Student: The target is a FliG C-terminal domain-containing protein from Leptospira: HCFVSAGGKVISNGKRAAELLGKLDPQDSQKLFSRIREKSQSFAENINKHFFRMEDLMDLSREALNKFMGEIHPIVTATAFKGTEPETKQVLLERLDPSLASSIRLEEDSMGPVSLAEIETAQNGLLEIFKESVESGRIKFRRKN

The starting minibinder is: SEAQERLFGRLLLQFIAFVDRTKGKPEDRRRSRRRWERRRDRLRDAGMHEQAAIFAAMIDVII

The two are predicted to dock like this:
């Protein structure tokens, strides 16, 4: 069975692989990613680029979420939220300090149409900072599965 | 090529889904080995040697 990409967008193999690997039993996921990395560092880097998702922010404690999101300019967050599932966005806004949530809502309400490329750039930028914060130990994160 | 990337992507996602649904079922995994080896070979026959090597390694670590 072949996928047909007629006039549509082809979803990145690394992004889809990262999403599915993140849902696997940790032992299976670790074994698969390790063997992928041994055979193709470039593909492993592509997977790793997409390993963190906007939904993962819901797994942060309220304290960690506010510390992290306080470092992100509200316009970037508002732009990233344009491509985020409504339930995820709602949960995140409810957990943020009221002043920060208001700033993000204000930016979102005042912003006109944004392209998919702008949304992706905002999400990737936010998630890269998230990744760096987790790897450096500035915030604690454990994915719930 | 784009067609090759779509083929690899589809097979990769199918394998990961298979790993998920066969969690804790090593007999089911072993019974499926030849089917996955044929898919690996399909990648080789298409000239996709790096992708086939990835697939071979995934089969060996899971099955």
């Amino acid at each position: 069975h072949c996928f047909v990409s007629a006039g549509g967008k082809v979803i990145s193999n690394g992004k889809r692989a990262a999403e599915l690997l993140g849902k696997l039993d940790p032992q299976d996921s670790q074994k698969l990613f390790s063997r992928i990395r041994e055979k193709s560092q470039s593909f492993a880097e592509n997977i790793n680029k997409h390993f963190f998702r906007m939904e993962d922010l819901m797994d942060l404690s309220r304290e960690a979420l506010n510390k992290f999101m306080g470092e992100i300019h509200p316009i970037v967050t508002a732009t990233a939220f344009k491509g985020t599932e409504p339930e995820t966005k709602q949960v995140l806004l409810e957990r943020l300090d009221p002043s920060l949530a208001s700033s993000i809502r204000l930016e979102e309400d005042s912003m006109g149409p944004v392209s998919l490329a702008e949304i992706e750039t905002a999400q990737n930028g936010l998630l890269e900072i998230f990744k760096e914060s987790v790897e450096s130990g500035r915030i604690k994160f454990r994915r719930k599965n | 090529s784009e067609a090759q990337e779509r083929l690899f992507g589809r097979l990769l996602l199918q394998f990961i889904a298979f790993v998920d649904r066969t969690k804790g079922k090593p007999e089911d995994r072993r019974r499926s080995r030849r089917r996955w080896e044929r898919r690996r070979d399909r990648l080789r026959d298409a000239g996709m040697h790096e992708q086939a090597a990835i697939f071979a390694a995934m089969i060996d670590v899971i099955i």

All structures and effects on binding here are computed predictions, not measurements.

The first round changes the binder's phenylalanine 8 to isoleucine and alanine 57 to lysine. Phe8 rests on target Phe43, and Ala57 on target Arg35 and Lys39. What is that likely to do to binding?

Tutor: Likely diminish it greatly, so the starting design remains the template, the best design so far. No reliable pose emerges. Isoleucine may cover Phe43 poorly, and lysine may be repelled by its two positive neighbours.

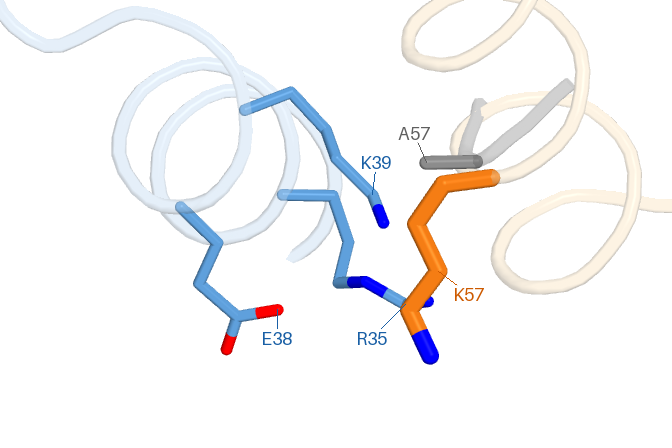
Alanine 57 to lysine, overlaid on the template's pose, with the old side chain gray, the new one orange, and target Arg35, Glu38 and Lys39 blue. Each close-up shows one of several predicted models, with close polar atoms joined by dashes; the text goes by what most predictions agree on, which may be fewer bonds.

Student: Binder Asp20 touches target Leu24, and binder Met58 meets target Leu32 and Ile36. True or false: aspartate 20 to phenylalanine with methionine 58 to valine would cost some binding.

Tutor: True, binding is predicted to fall. The placement is uncertain, but valine may be too short to reach the hydrophobic patch that methionine covers.

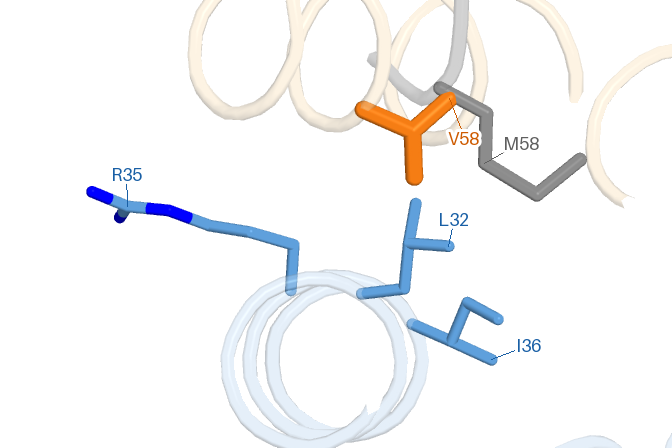
Methionine 58 to valine, with target Leu32, Arg35 and Ile36.

Student: Next come alanine 57 to leucine, beside target Arg35 and Lys39, and isoleucine 62 to histidine, against target Asp28 and Leu32. How should this variant rank against the template?

Tutor: Far below it in predicted binding, with no dependable pose. Leucine might crowd alanine's spot, or polar histidine might suit Leu32 poorly.

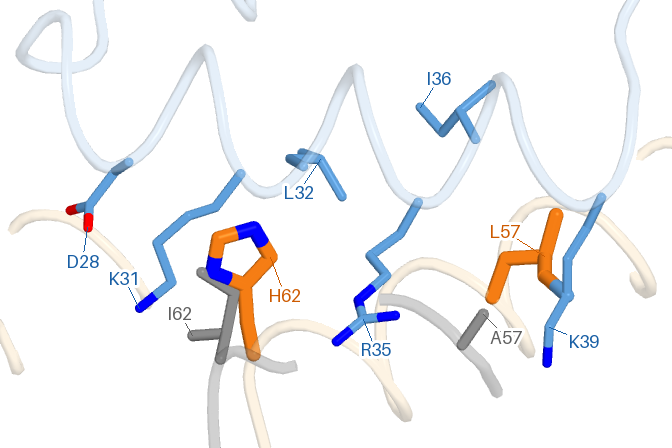
Alanine 57 to leucine and isoleucine 62 to histidine, with target Asp28, Leu32, Arg35 and Lys39.

Student: Binder Glu50 hydrogen-bonds to target Ser40, while binder Met58 covers target Leu32 and Ile36. Up, down, or flat: binding after glutamate 50 to glutamine and methionine 58 to serine?

Tutor: Sharply down in the prediction, and the new contacts are unresolved. Glutamine can still hydrogen-bond, so losing methionine's nonpolar bulk is a plausible cause, though the pair can't be separated.

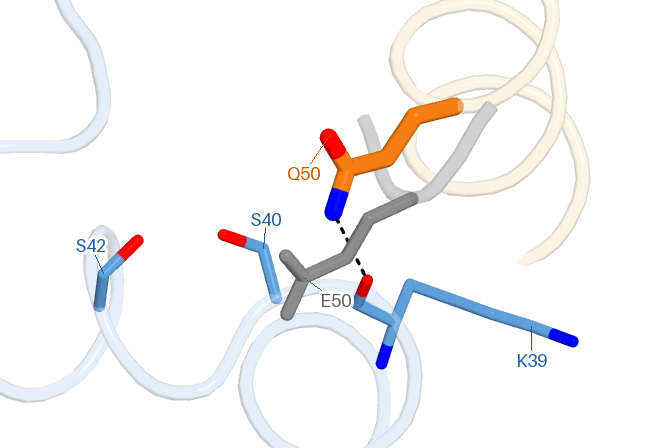
Glutamate 50 to glutamine, with target Lys39, Ser40 and Ser42.

Student: In the binder's first helix, Arg10 has no stable partner and Leu12 leans on target Phe43. Tell me if arginine 10 to lysine with leucine 12 to proline compromises binding.

Tutor: Yes, modelled binding is severely compromised, and the binder finds no clear position. Proline lacks the backbone hydrogen that a helix needs, so it may distort this one.

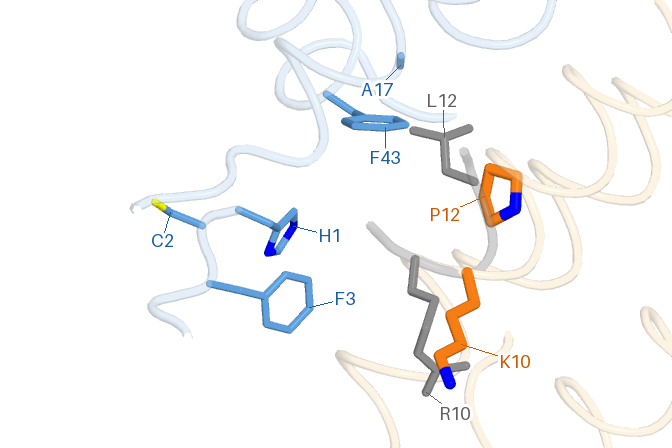
Arginine 10 to lysine and leucine 12 to proline, with target Phe3, Ala17 and Phe43.

Student: Binder Val61 lies against target Lys31 and Arg35. I'm worried that valine 61 to phenylalanine, plus arginine 10 to proline at that partnerless position, might wreck binding. Should I be?

Tutor: Yes, binding is predicted to worsen greatly. There is no trustworthy pose to inspect, but proline could kink the first helix and the ring could be too bulky.

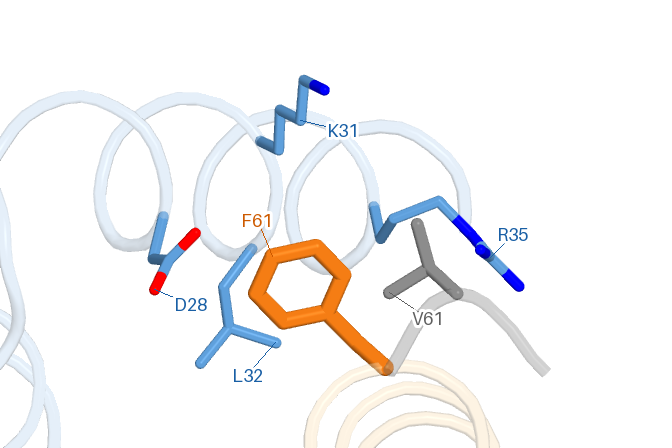
Valine 61 to phenylalanine, with target Asp28, Lys31, Leu32 and Arg35.

Student: In the third helix, Ile54 contacts target Lys39 and Ser40, and Val61 contacts target Lys31 and Arg35. What are isoleucine 54 to valine and valine 61 to proline likely to do to binding?

Tutor: Likely diminish it heavily, leaving no settled pose. Valine offers less packing surface, and proline may fray the helix end.

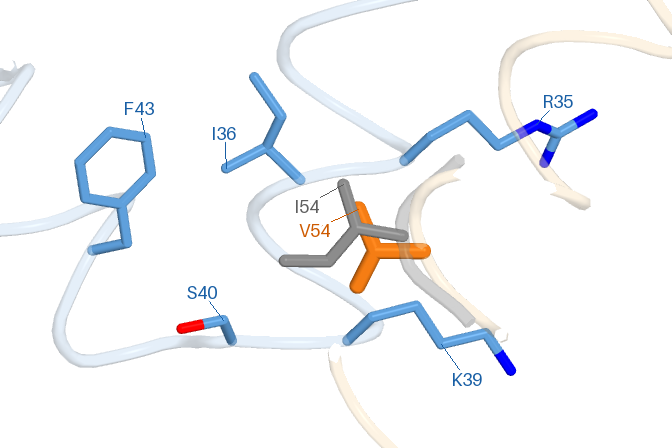
Isoleucine 54 to valine, with target Ile36, Lys39, Ser40 and Phe43.

Student: True or false: arginine 10 to histidine, outside the steady contacts, with alanine 57 to arginine, against target Arg35 and Lys39, would cost binding.

Tutor: True, a large loss is predicted, again without a credible pose. As with lysine earlier, adding a positive charge beside two others may cause repulsion.

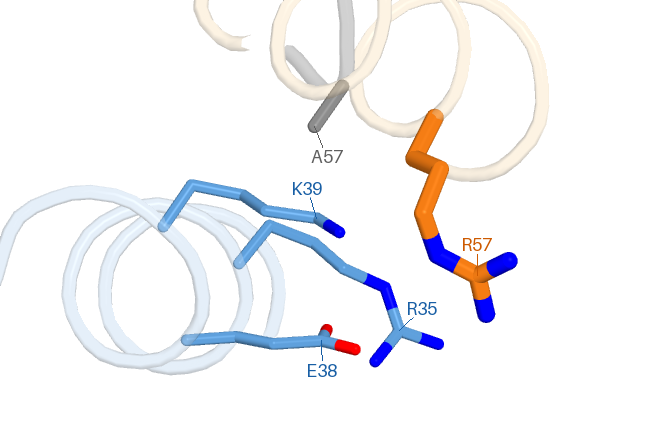
Alanine 57 to arginine, with target Arg35, Glu38 and Lys39.

Student: Take aspartate 20 to phenylalanine, at target Leu24, with glutamate 50 to histidine, at the hydrogen bond to target Ser40. Where should that rank?

Tutor: Far below the template, still the starting design, in computed binding. The contacts can't be read. Both edits remove negative charge, which may matter opposite so many lysines and arginines.

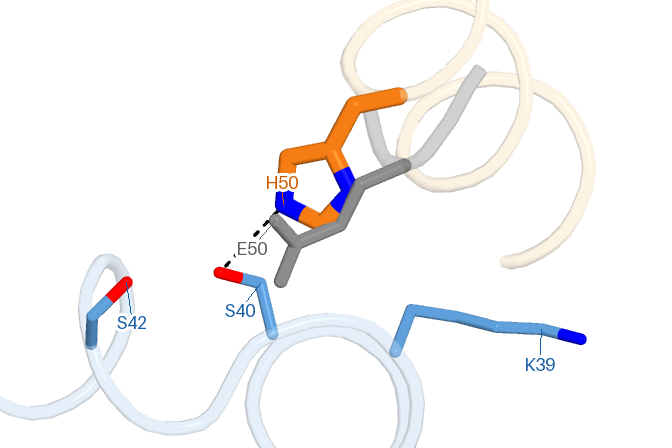
Glutamate 50 to histidine, with target Lys39, Ser40 and Ser42.

Student: Now leucine 12 to glutamate, where leucine meets target Phe43, and alanine 57 to aspartate, by target Arg35 and Lys39. Is binding up, down, or flat?

Tutor: Up, by prediction, and this becomes the template. Asp57 keeps both neighbours and forms a salt bridge with Lys39. The pose shifts: Glu12 lies against target Arg16, and binder Phe15 gains target Leu20. Complementary charge probably helps, but neither edit can take sole credit.

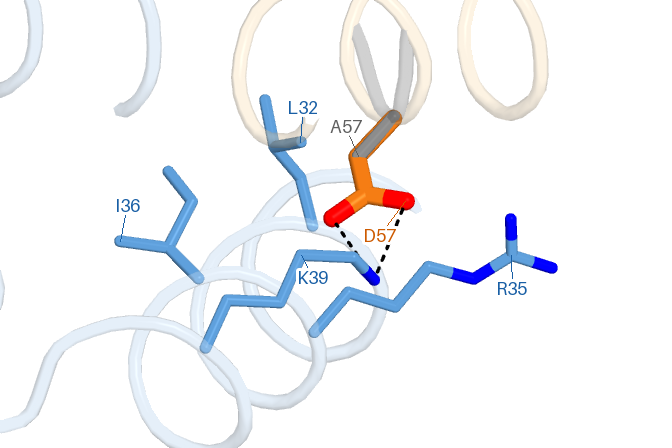
Alanine 57 to aspartate, with the old binder overlaid on the new pose near target Arg35 and Lys39.

Student: Binder Gly9 only grazes target Arg16, and binder Asp20 now has a salt bridge to target Lys23. Tell me if glycine 9 to tyrosine with aspartate 20 to tyrosine compromises binding.

Tutor: Yes, predicted binding drops steeply, and no convincing pose remains. Tyrosine can't replace the charge pairing with Lys23, and a ring may not fit where glycine sits.

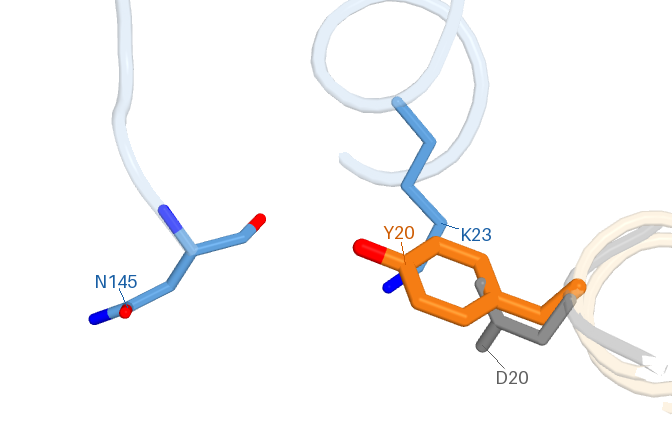
Aspartate 20 to tyrosine, overlaid on the template's pose near target Lys23 and Asn145.

Student: Binder Leu13 touches target Arg16, while Glu27, in a binder loop, has no lasting contact. Should I worry that leucine 13 to aspartate with glutamate 27 to tyrosine might wreck binding?

Tutor: No, it is expected to enhance it, and both edits join the template. Asp13 stays against Arg16 and adds a salt bridge. Tyr27 finds no steady partner, so the bridge is the likelier explanation, though it isn't tested alone.

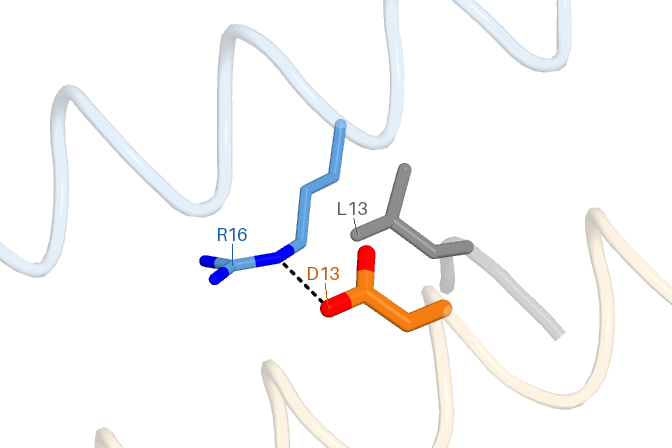
Leucine 13 to aspartate, with target Arg16.

Student: Binder Glu12 now touches target Asn13 and Arg16 and hydrogen-bonds to the backbone of target Ala17. The binder's own Arg35, in its second helix, has no regular target contact. What are glutamate 12 to leucine and arginine 35 to glutamate likely to do?

Tutor: Likely nothing much, so the template stays. Leu12 keeps Asn13 and Arg16 without the hydrogen bond, and Glu35 remains unengaged. That suggests the bond is dispensable.

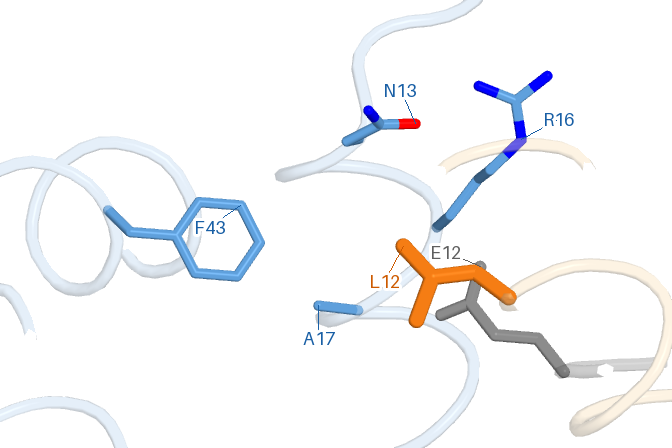
Glutamate 12 to leucine, with target Asn13, Arg16, Ala17 and Phe43.

Student: Neither Gln14 nor Arg35 of the binder consistently touches the target. True or false: glutamine 14 to histidine with arginine 35 to glutamate would cost binding.

Tutor: True, the predicted loss is large. Neither new residue engages the target, and binder Asp60 even gains a salt bridge to target Arg35, so the contacts don't explain it. The previous round tolerates Glu35, which casts suspicion on His14 or the combination.

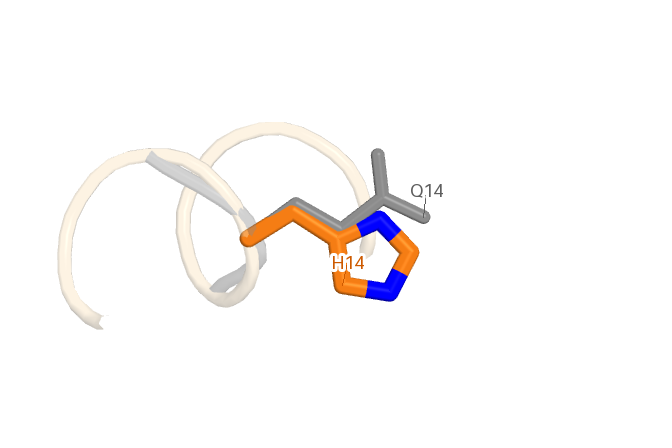
Glutamine 14 to histidine, with the old binder overlaid on the new pose and no target residue close enough to draw.

Student: Binder Glu2 has no steady partner, and binder Met58 now sits on target Leu20 and Leu32. How should glutamate 2 to aspartate with methionine 58 to isoleucine rank?

Tutor: Far below the template in modelled binding. Ile58 reaches both leucines, and binder Asp57 and Asp60 gain bridges to target Arg35, but binder Val19 loses target Leu20. Branched isoleucine may fit less well than flexible methionine, although Asp2 could contribute.

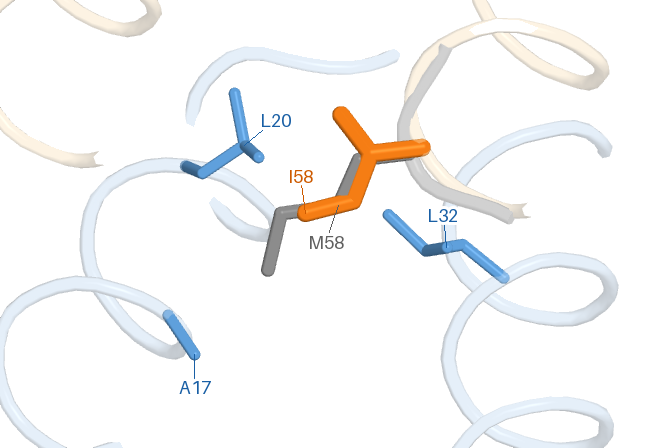
Methionine 58 to isoleucine, with target Ala17, Leu20 and Leu32.

Student: Binder Val19 and Ile62 both touch target Leu20, and Ile62 also meets target Leu24. Up, down, or flat after valine 19 to tyrosine and isoleucine 62 to methionine?

Tutor: Far down, the prediction says. Both new residues touch target Leu24 and Asp28, Met62 reaches target Leu32, and Tyr19 hydrogen-bonds to Asp28 and the backbone of target Asp25. But the pose shifts, and binder Gly9, Glu12 and Asp13 lose contacts with target Arg16. The longer side chains may push the binder out of place.

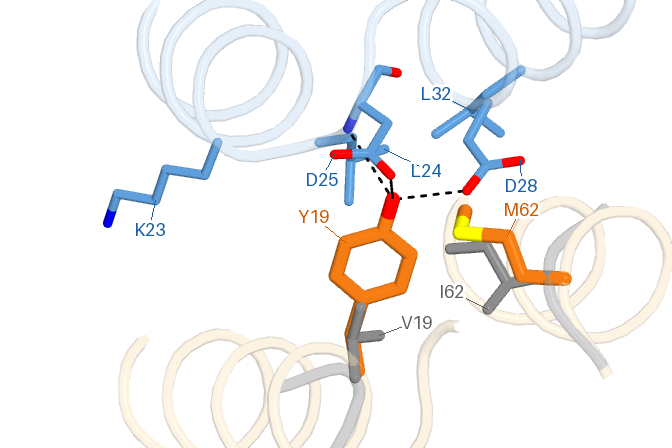
Valine 19 to tyrosine and isoleucine 62 to methionine, with the old binder overlaid on the new pose near target Leu24, Asp25, Asp28 and Leu32.

Student: Which design is best overall?

Tutor: The one carrying leucine 12 to glutamate, leucine 13 to aspartate, glutamate 27 to tyrosine and alanine 57 to aspartate: SEAQERLFGRLEDQFIAFVDRTKGKPYDRRRSRRRWERRRDRLRDAGMHEQAAIFADMIDVII

Its predicted binding is far better than the starting design's, with moderate confidence in the interface.

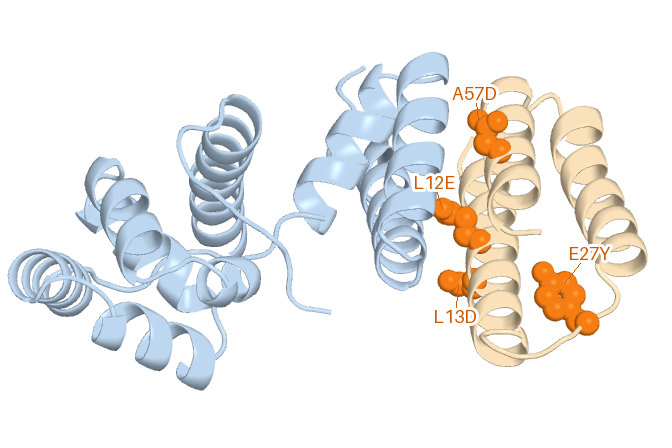
The final complex, with the target pale blue, the binder pale orange and the changed side chains as orange spheres.

Student: So what does this target want from a binder?

Tutor: The predictions favor a hydrophobic centre bordered by acids, presented by the binder's first and third helices. Binder Phe15, Ile16, Val19, Met58 and Ile62 gather around target Leu20. Binder Met58 and Val61 cover target Leu32, and binder Phe8 and Ile54 meet target Phe43. Around them, binder Asp13, Asp20 and Asp57 pair with target Arg16, Lys23 and Lys39, respectively. Position 12 appears to accept glutamate or leucine.

Since the edits come in pairs, the warnings are inferences: avoid helix prolines, positive charge at 57, shorter or branched replacements for Met58, and bulky rings at 9, 19, 20 or 61. Extra salt bridges or hydrogen bonds alone don't guarantee better predicted binding.